Biochemist: The target is the Phage-Barnase-EndoU-ColicinE5/D-RelE like nuclease 3 domain-containing protein.

Target sequence: MARQIAVITKKVITLLSLSCPINTPIYIGPSNEAHMKSSHPRDFANYYPHIGLILSQPDYVGVNHKDASIEYVREFKANNDYVKVAVRIAANNYFVRSLYVLNPNRVANFINKGTLKKFDE

Starting nanobody, numbered sequentially rather than by an antibody scheme: QVQLQESGGGSVQAGGSLKLSCAASGRTFSIDLMGWFRQAPGQDREFVATISRNGIADYADSVKGRFTISRDNAKNTGYLQMNSLKPEDTAVYYCAAVRTYGVFIVSGVNYWGQGTQVTVSS

Structural biologist: All the structures and effects on binding here are computational predictions, not measurements.

Biochemist: What does I56L do in the nanobody's CDR2?

Structural biologist: It ranks far worse. I56 rests against the target's helical residues N46 and Y47, but with leucine the model cannot place the nanobody reliably. Leucine has the same size and branches one carbon farther out, so this site probably cares about shape. The starting design remains the parent.

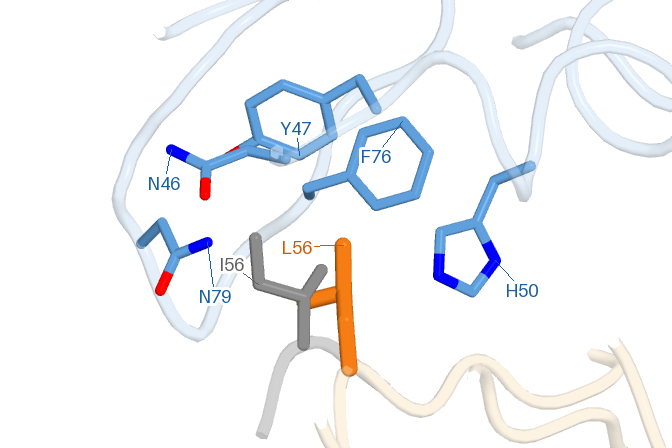
I56L beside target N46, Y47, H50, F76 and N79, with the old side chain gray, the new one orange and target residues blue. Each close-up shows one of several predicted models, with close polar atoms joined by dashes; the text follows the consensus of the predictions, so the two can differ.

Biochemist: And D58T, in the same loop?

Structural biologist: Predicted affinity falls sharply. D58 lies against the target's L53, R74 and F76 and forms a salt bridge with R74, while the variant has no dependable binding mode. Threonine is uncharged, so losing that pairing is a likely cause. D58 stays.

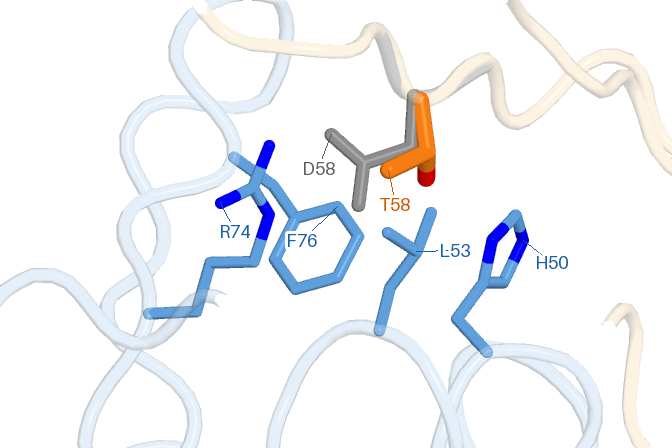
D58T laid onto the parent's pose, with target H50, L53, R74 and F76.

Biochemist: What about I56E?

Structural biologist: It ranks far lower, and its placement on the target is uncertain. Glutamate puts a flexible, charged side chain where isoleucine meets the target's N46 and Y47. Shedding water there without a compensating charge is probably costly.

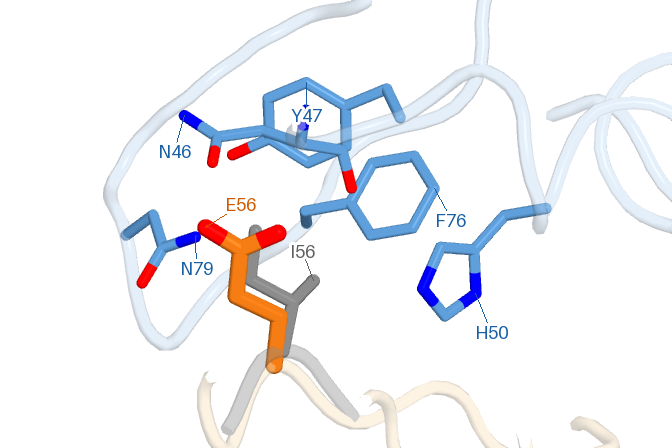
I56E laid onto the parent's pose, with target N46, Y47, H50, F76 and N79.

Biochemist: How does A57Y fare?

Structural biologist: It is predicted to boost binding. This CDR2 alanine only grazes the target's F76, whereas tyrosine reaches A78 and lies against it. The ring seems to cover surface that a methyl group leaves unused. This variant becomes the parent.

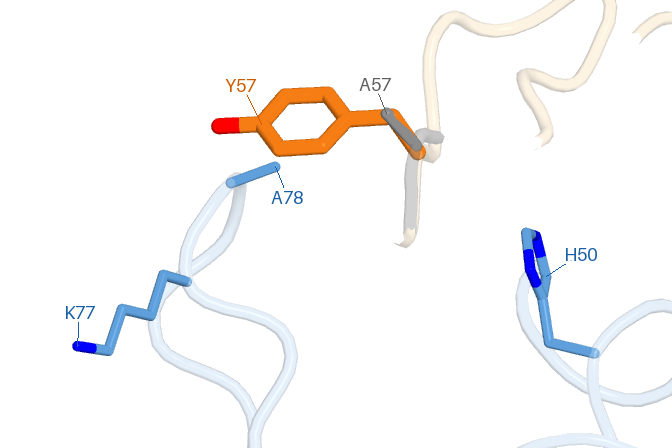
A57Y with target H50, K77 and A78.

Biochemist: What happens with D32Y, in CDR1?

Structural biologist: The variant ranks far below the parent. D32 just brushes the target's P49, and with tyrosine no convincing complex emerges. So light a contact doesn't explain so large a loss. The aspartate is kept.

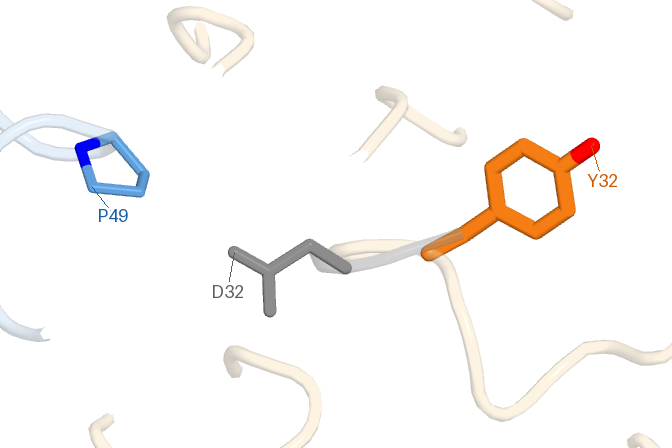
D32Y with target P49.

Biochemist: And V103A/I105V, in CDR3?

Structural biologist: Predicted affinity falls. V103 touches the target's Y48 and I51, and alanine retains only Y48. I105 leans on the target's I5, whereas valine merely skims G52. Both mutations trim hydrophobic contact, but their shares of the loss can't be separated. Neither is carried forward.

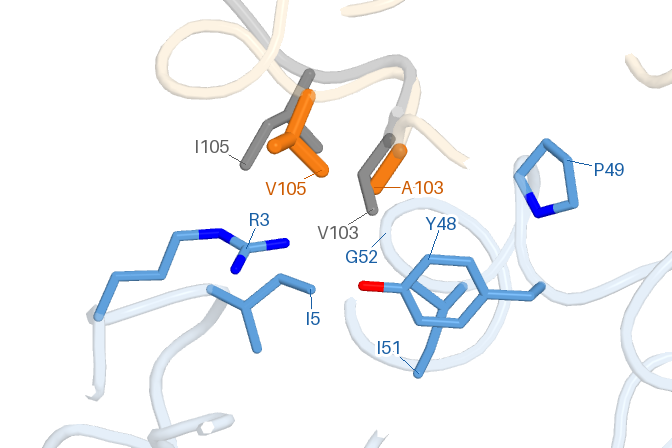
V103A/I105V with target R3, I5, Y48, P49, I51 and G52.

Biochemist: What comes of I56L/Y57D?

Structural biologist: It ranks much worse. In this parent, I56 sits against the target's N46, Y47 and H50, and Y57 against A78, but the variant finds no clear pose. I56L alone has a similar effect on the starting design, so this says little about aspartate at 57.

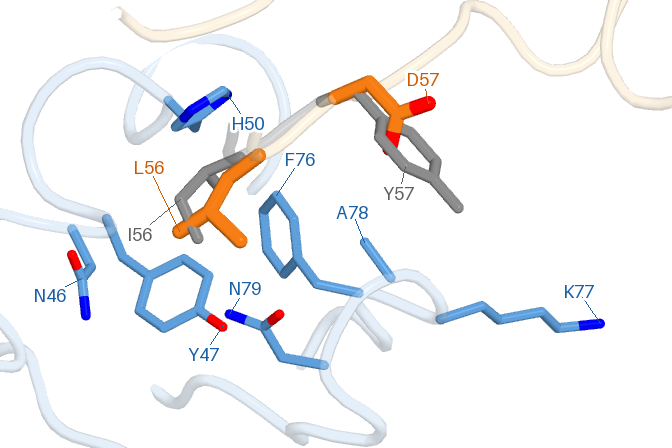
I56L/Y57D laid onto the parent's pose, with target N46, Y47, H50, F76, K77, A78 and N79.

Biochemist: How about L33F/G102F?

Structural biologist: The pair is predicted to diminish binding greatly. L33 in CDR1 presses on the target's P49, and G102 in CDR3 lightly touches the same proline. With both replaced, the docking is unreliable. Two rings may crowd that spot, or CDR3 may need glycine's flexibility; either mutation could be responsible.

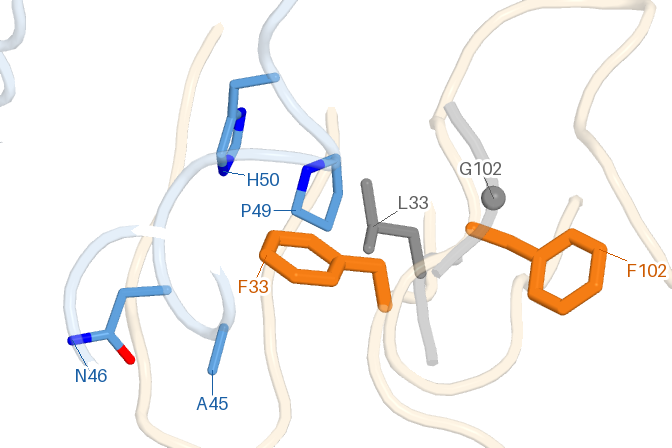
L33F/G102F with target A45, N46, P49 and H50.

Biochemist: What does V103Y do?

Structural biologist: It ranks far lower. Valine fits against the target's Y48 and I51, while tyrosine leaves the complex poorly defined. Along with the contact that alanine loses, this suggests room for a modest hydrophobic group and little more. The A57Y design is still the parent.

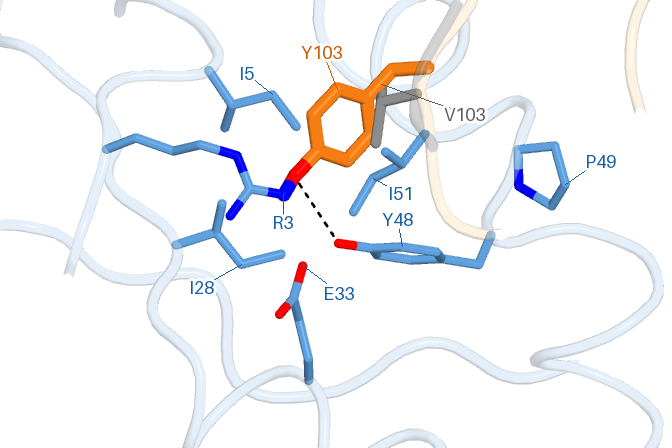
V103Y with target R3, I5, I28, E33, Y48, P49 and I51.

Biochemist: And I56L alone, on this parent?

Structural biologist: Predicted affinity drops steeply. Isoleucine's fit against the target's N46, Y47 and H50 again gives way to an uncertain pose. Having tyrosine next door evidently doesn't make leucine acceptable.

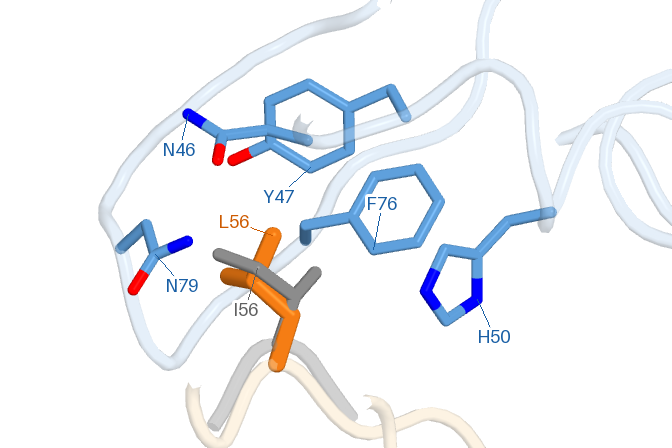
I56L with target N46, Y47, H50, F76 and N79.

Biochemist: What about Y101G, in CDR3?

Structural biologist: It ranks far better and becomes the parent. Y101 lies against the target's K37 and F44, whereas glycine has only a glancing contact with Y48. Losing those contacts doesn't itself explain a gain. Perhaps the ring holds the loop awkwardly, and glycine lets its neighbors settle.

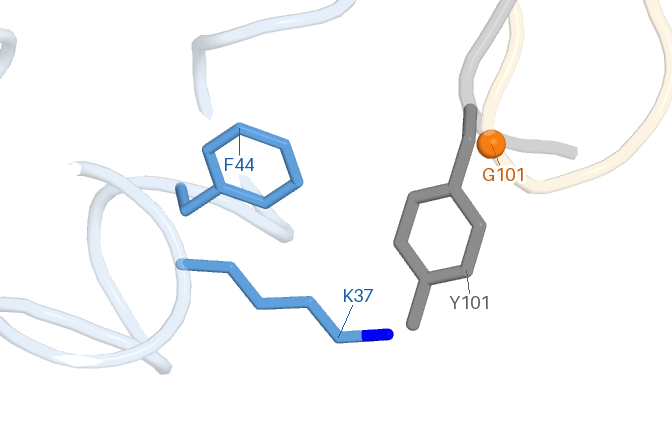
Y101G with target K37 and F44.

Biochemist: How does N54T/Y57A turn out?

Structural biologist: This CDR2 pair ranks far worse. N54 brushes the target's N46, while threonine makes no consistent contact. Alanine at 57 gives up the target's A78 and only grazes H50 and F76. That agrees with the earlier benefit of tyrosine, though N54T may contribute too. Both mutations are dropped.

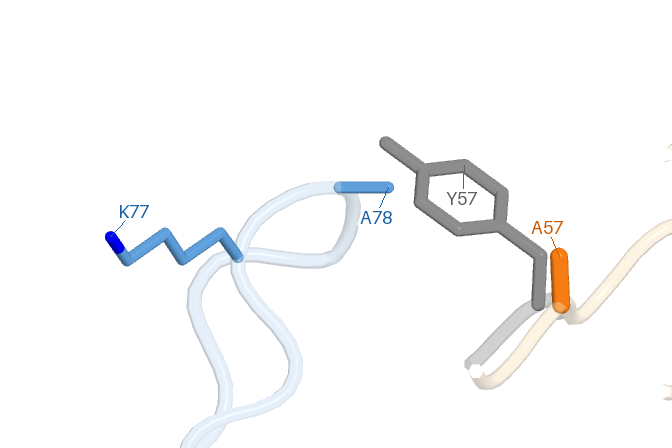
Y57A with target K77 and A78.

Biochemist: And I56V/F104W?

Structural biologist: It ranks lower, although the contacts change little. Valine still meets the target's N46, Y47 and H50, perhaps because it branches next to the backbone as isoleucine does. Tryptophan preserves F104's backbone-to-backbone hydrogen bond with the target's P49, and the nanobody's V103 gains contact with that proline. Nothing here accounts for the loss or assigns it to one mutation, and the parent stands.

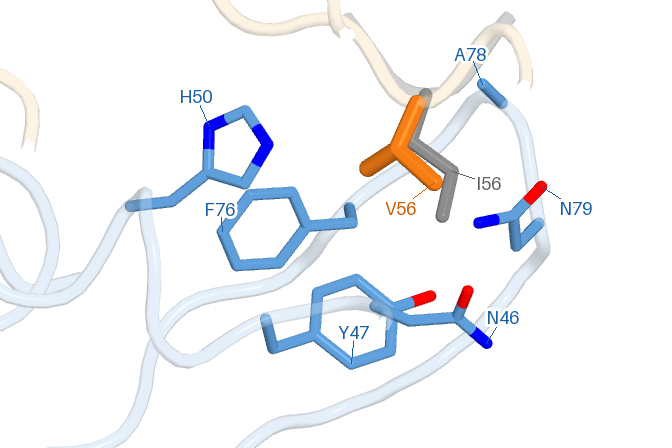
I56V with target N46, Y47, H50, F76, A78 and N79.

Biochemist: What does D32Y do now that the parent has G101?

Structural biologist: It is predicted to diminish binding, though less severely than before. This time tyrosine settles against the target's P49, which aspartate hardly reaches. The added contact brings no net benefit, so the cost may lie in the shape or charge of CDR1. D32 stays.

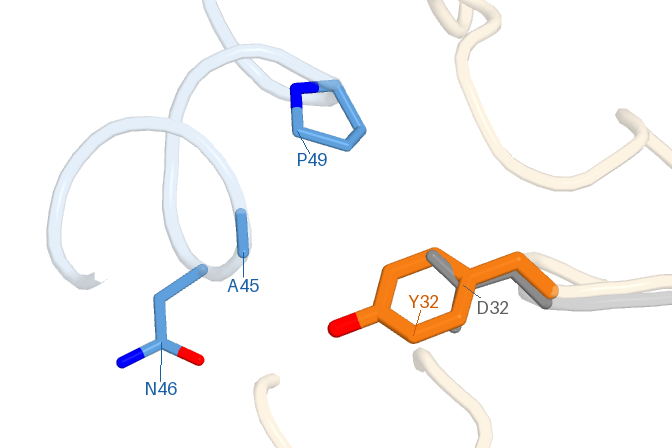
D32Y with target A45, N46 and P49.

Biochemist: What about L33I/Y59S?

Structural biologist: Predicted affinity rises, and both mutations go into the parent. Isoleucine sits on the target's P49 just as leucine does. In CDR2, serine keeps Y59's hydrogen bond to the target's R74, which uses the nanobody's backbone and so needs no ring. These unchanged contacts don't reveal why the pair helps or which mutation matters.

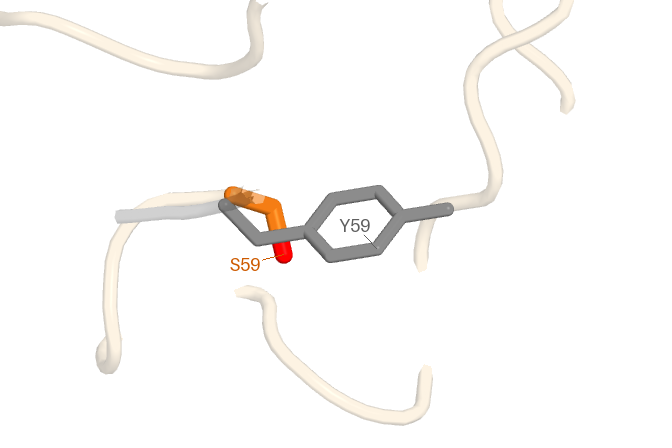
Y59S, with no target residue close enough to be drawn.

Biochemist: How does G108D, in CDR3, compare?

Structural biologist: It ranks higher and becomes the parent. Glycine has no lasting contact with the target, but aspartate forms a salt bridge with its R3. Over in CDR2, S52 and the backbone of I56 also gain hydrogen bonds to the target's H50. The new charge pair plausibly anchors CDR3 and helps seat the rest of the interface.

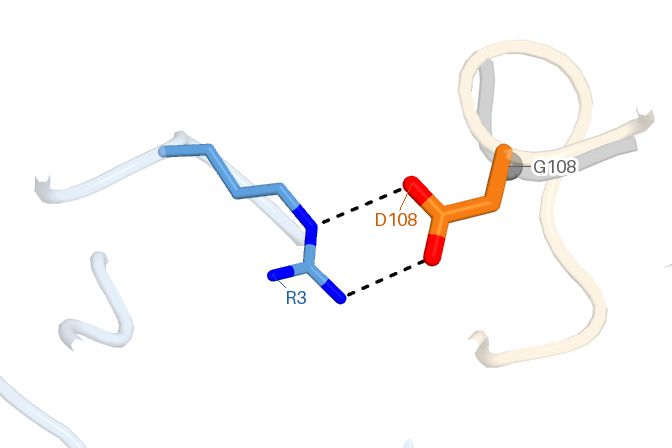
G108D with target R3.

Biochemist: And G101Q?

Structural biologist: It ranks worse. Glycine skims the target's E33 and Y48, and glutamine touches K37 and Y48 just as faintly. Elsewhere, the I56 backbone loses its hydrogen bond to the target's H50, and V103 loses contact with the target's P49. Since glycine outranks both tyrosine and glutamine, a sizable side chain here may shift the loop and disturb other contacts.

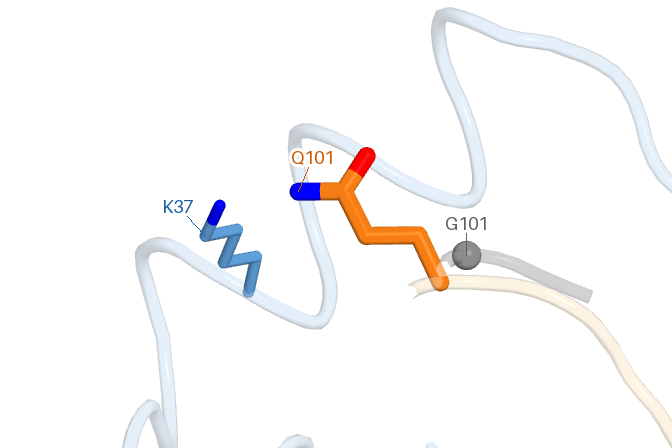
G101Q with target K37.

Biochemist: Which design comes out best overall?

Structural biologist: The one carrying L33I/A57Y/Y59S/Y101G/G108D. It ranks far better than the start, and its interface is predicted with confidence.

Its sequence: QVQLQESGGGSVQAGGSLKLSCAASGRTFSIDIMGWFRQAPGQDREFVATISRNGIYDSADSVKGRFTISRDNAKNTGYLQMNSLKPEDTAVYYCAAVRTGGVFIVSDVNYWGQGTQVTVSS

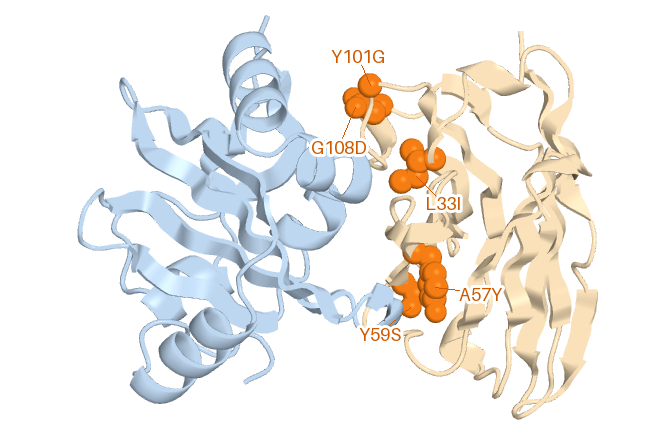
The whole final complex, with the target pale blue, the nanobody pale orange and side chains that differ from the start as orange spheres.

Biochemist: So what does this target want from a binder?

Structural biologist: The predictions favor a close fit around the target's stretch from N46 to L53, mainly with aliphatic side chains. The nanobody's I56 meets N46, Y47 and H50; its I33 covers P49 and H50; and its V103 meets Y48, P49 and I51. Hydrogen bonds from the nanobody's N54, S52 and F104 backbone reach the target's N46, H50 and P49, respectively. Around that center, tyrosine at 57 covers the target's A78, I105 its I5 and framework F47 its L53.

Acidic residues are favored opposite the target's arginines, with D58 and framework D61 pairing with R74, and D108 with R3. Position 59 contributes through its backbone, so serine is enough, and glycine is the preferred residue of those tried at 101.

The predictions argue against leucine or glutamate at 56, threonine at 58, tyrosine at 32 or 103, and tyrosine or glutamine at 101. Shrinking 103 and 105 together is also disfavored, as is placing phenylalanine at both 33 and 102. Extra bulk seems useful where it reaches open surface, as at 57, and is best avoided around the target's P49.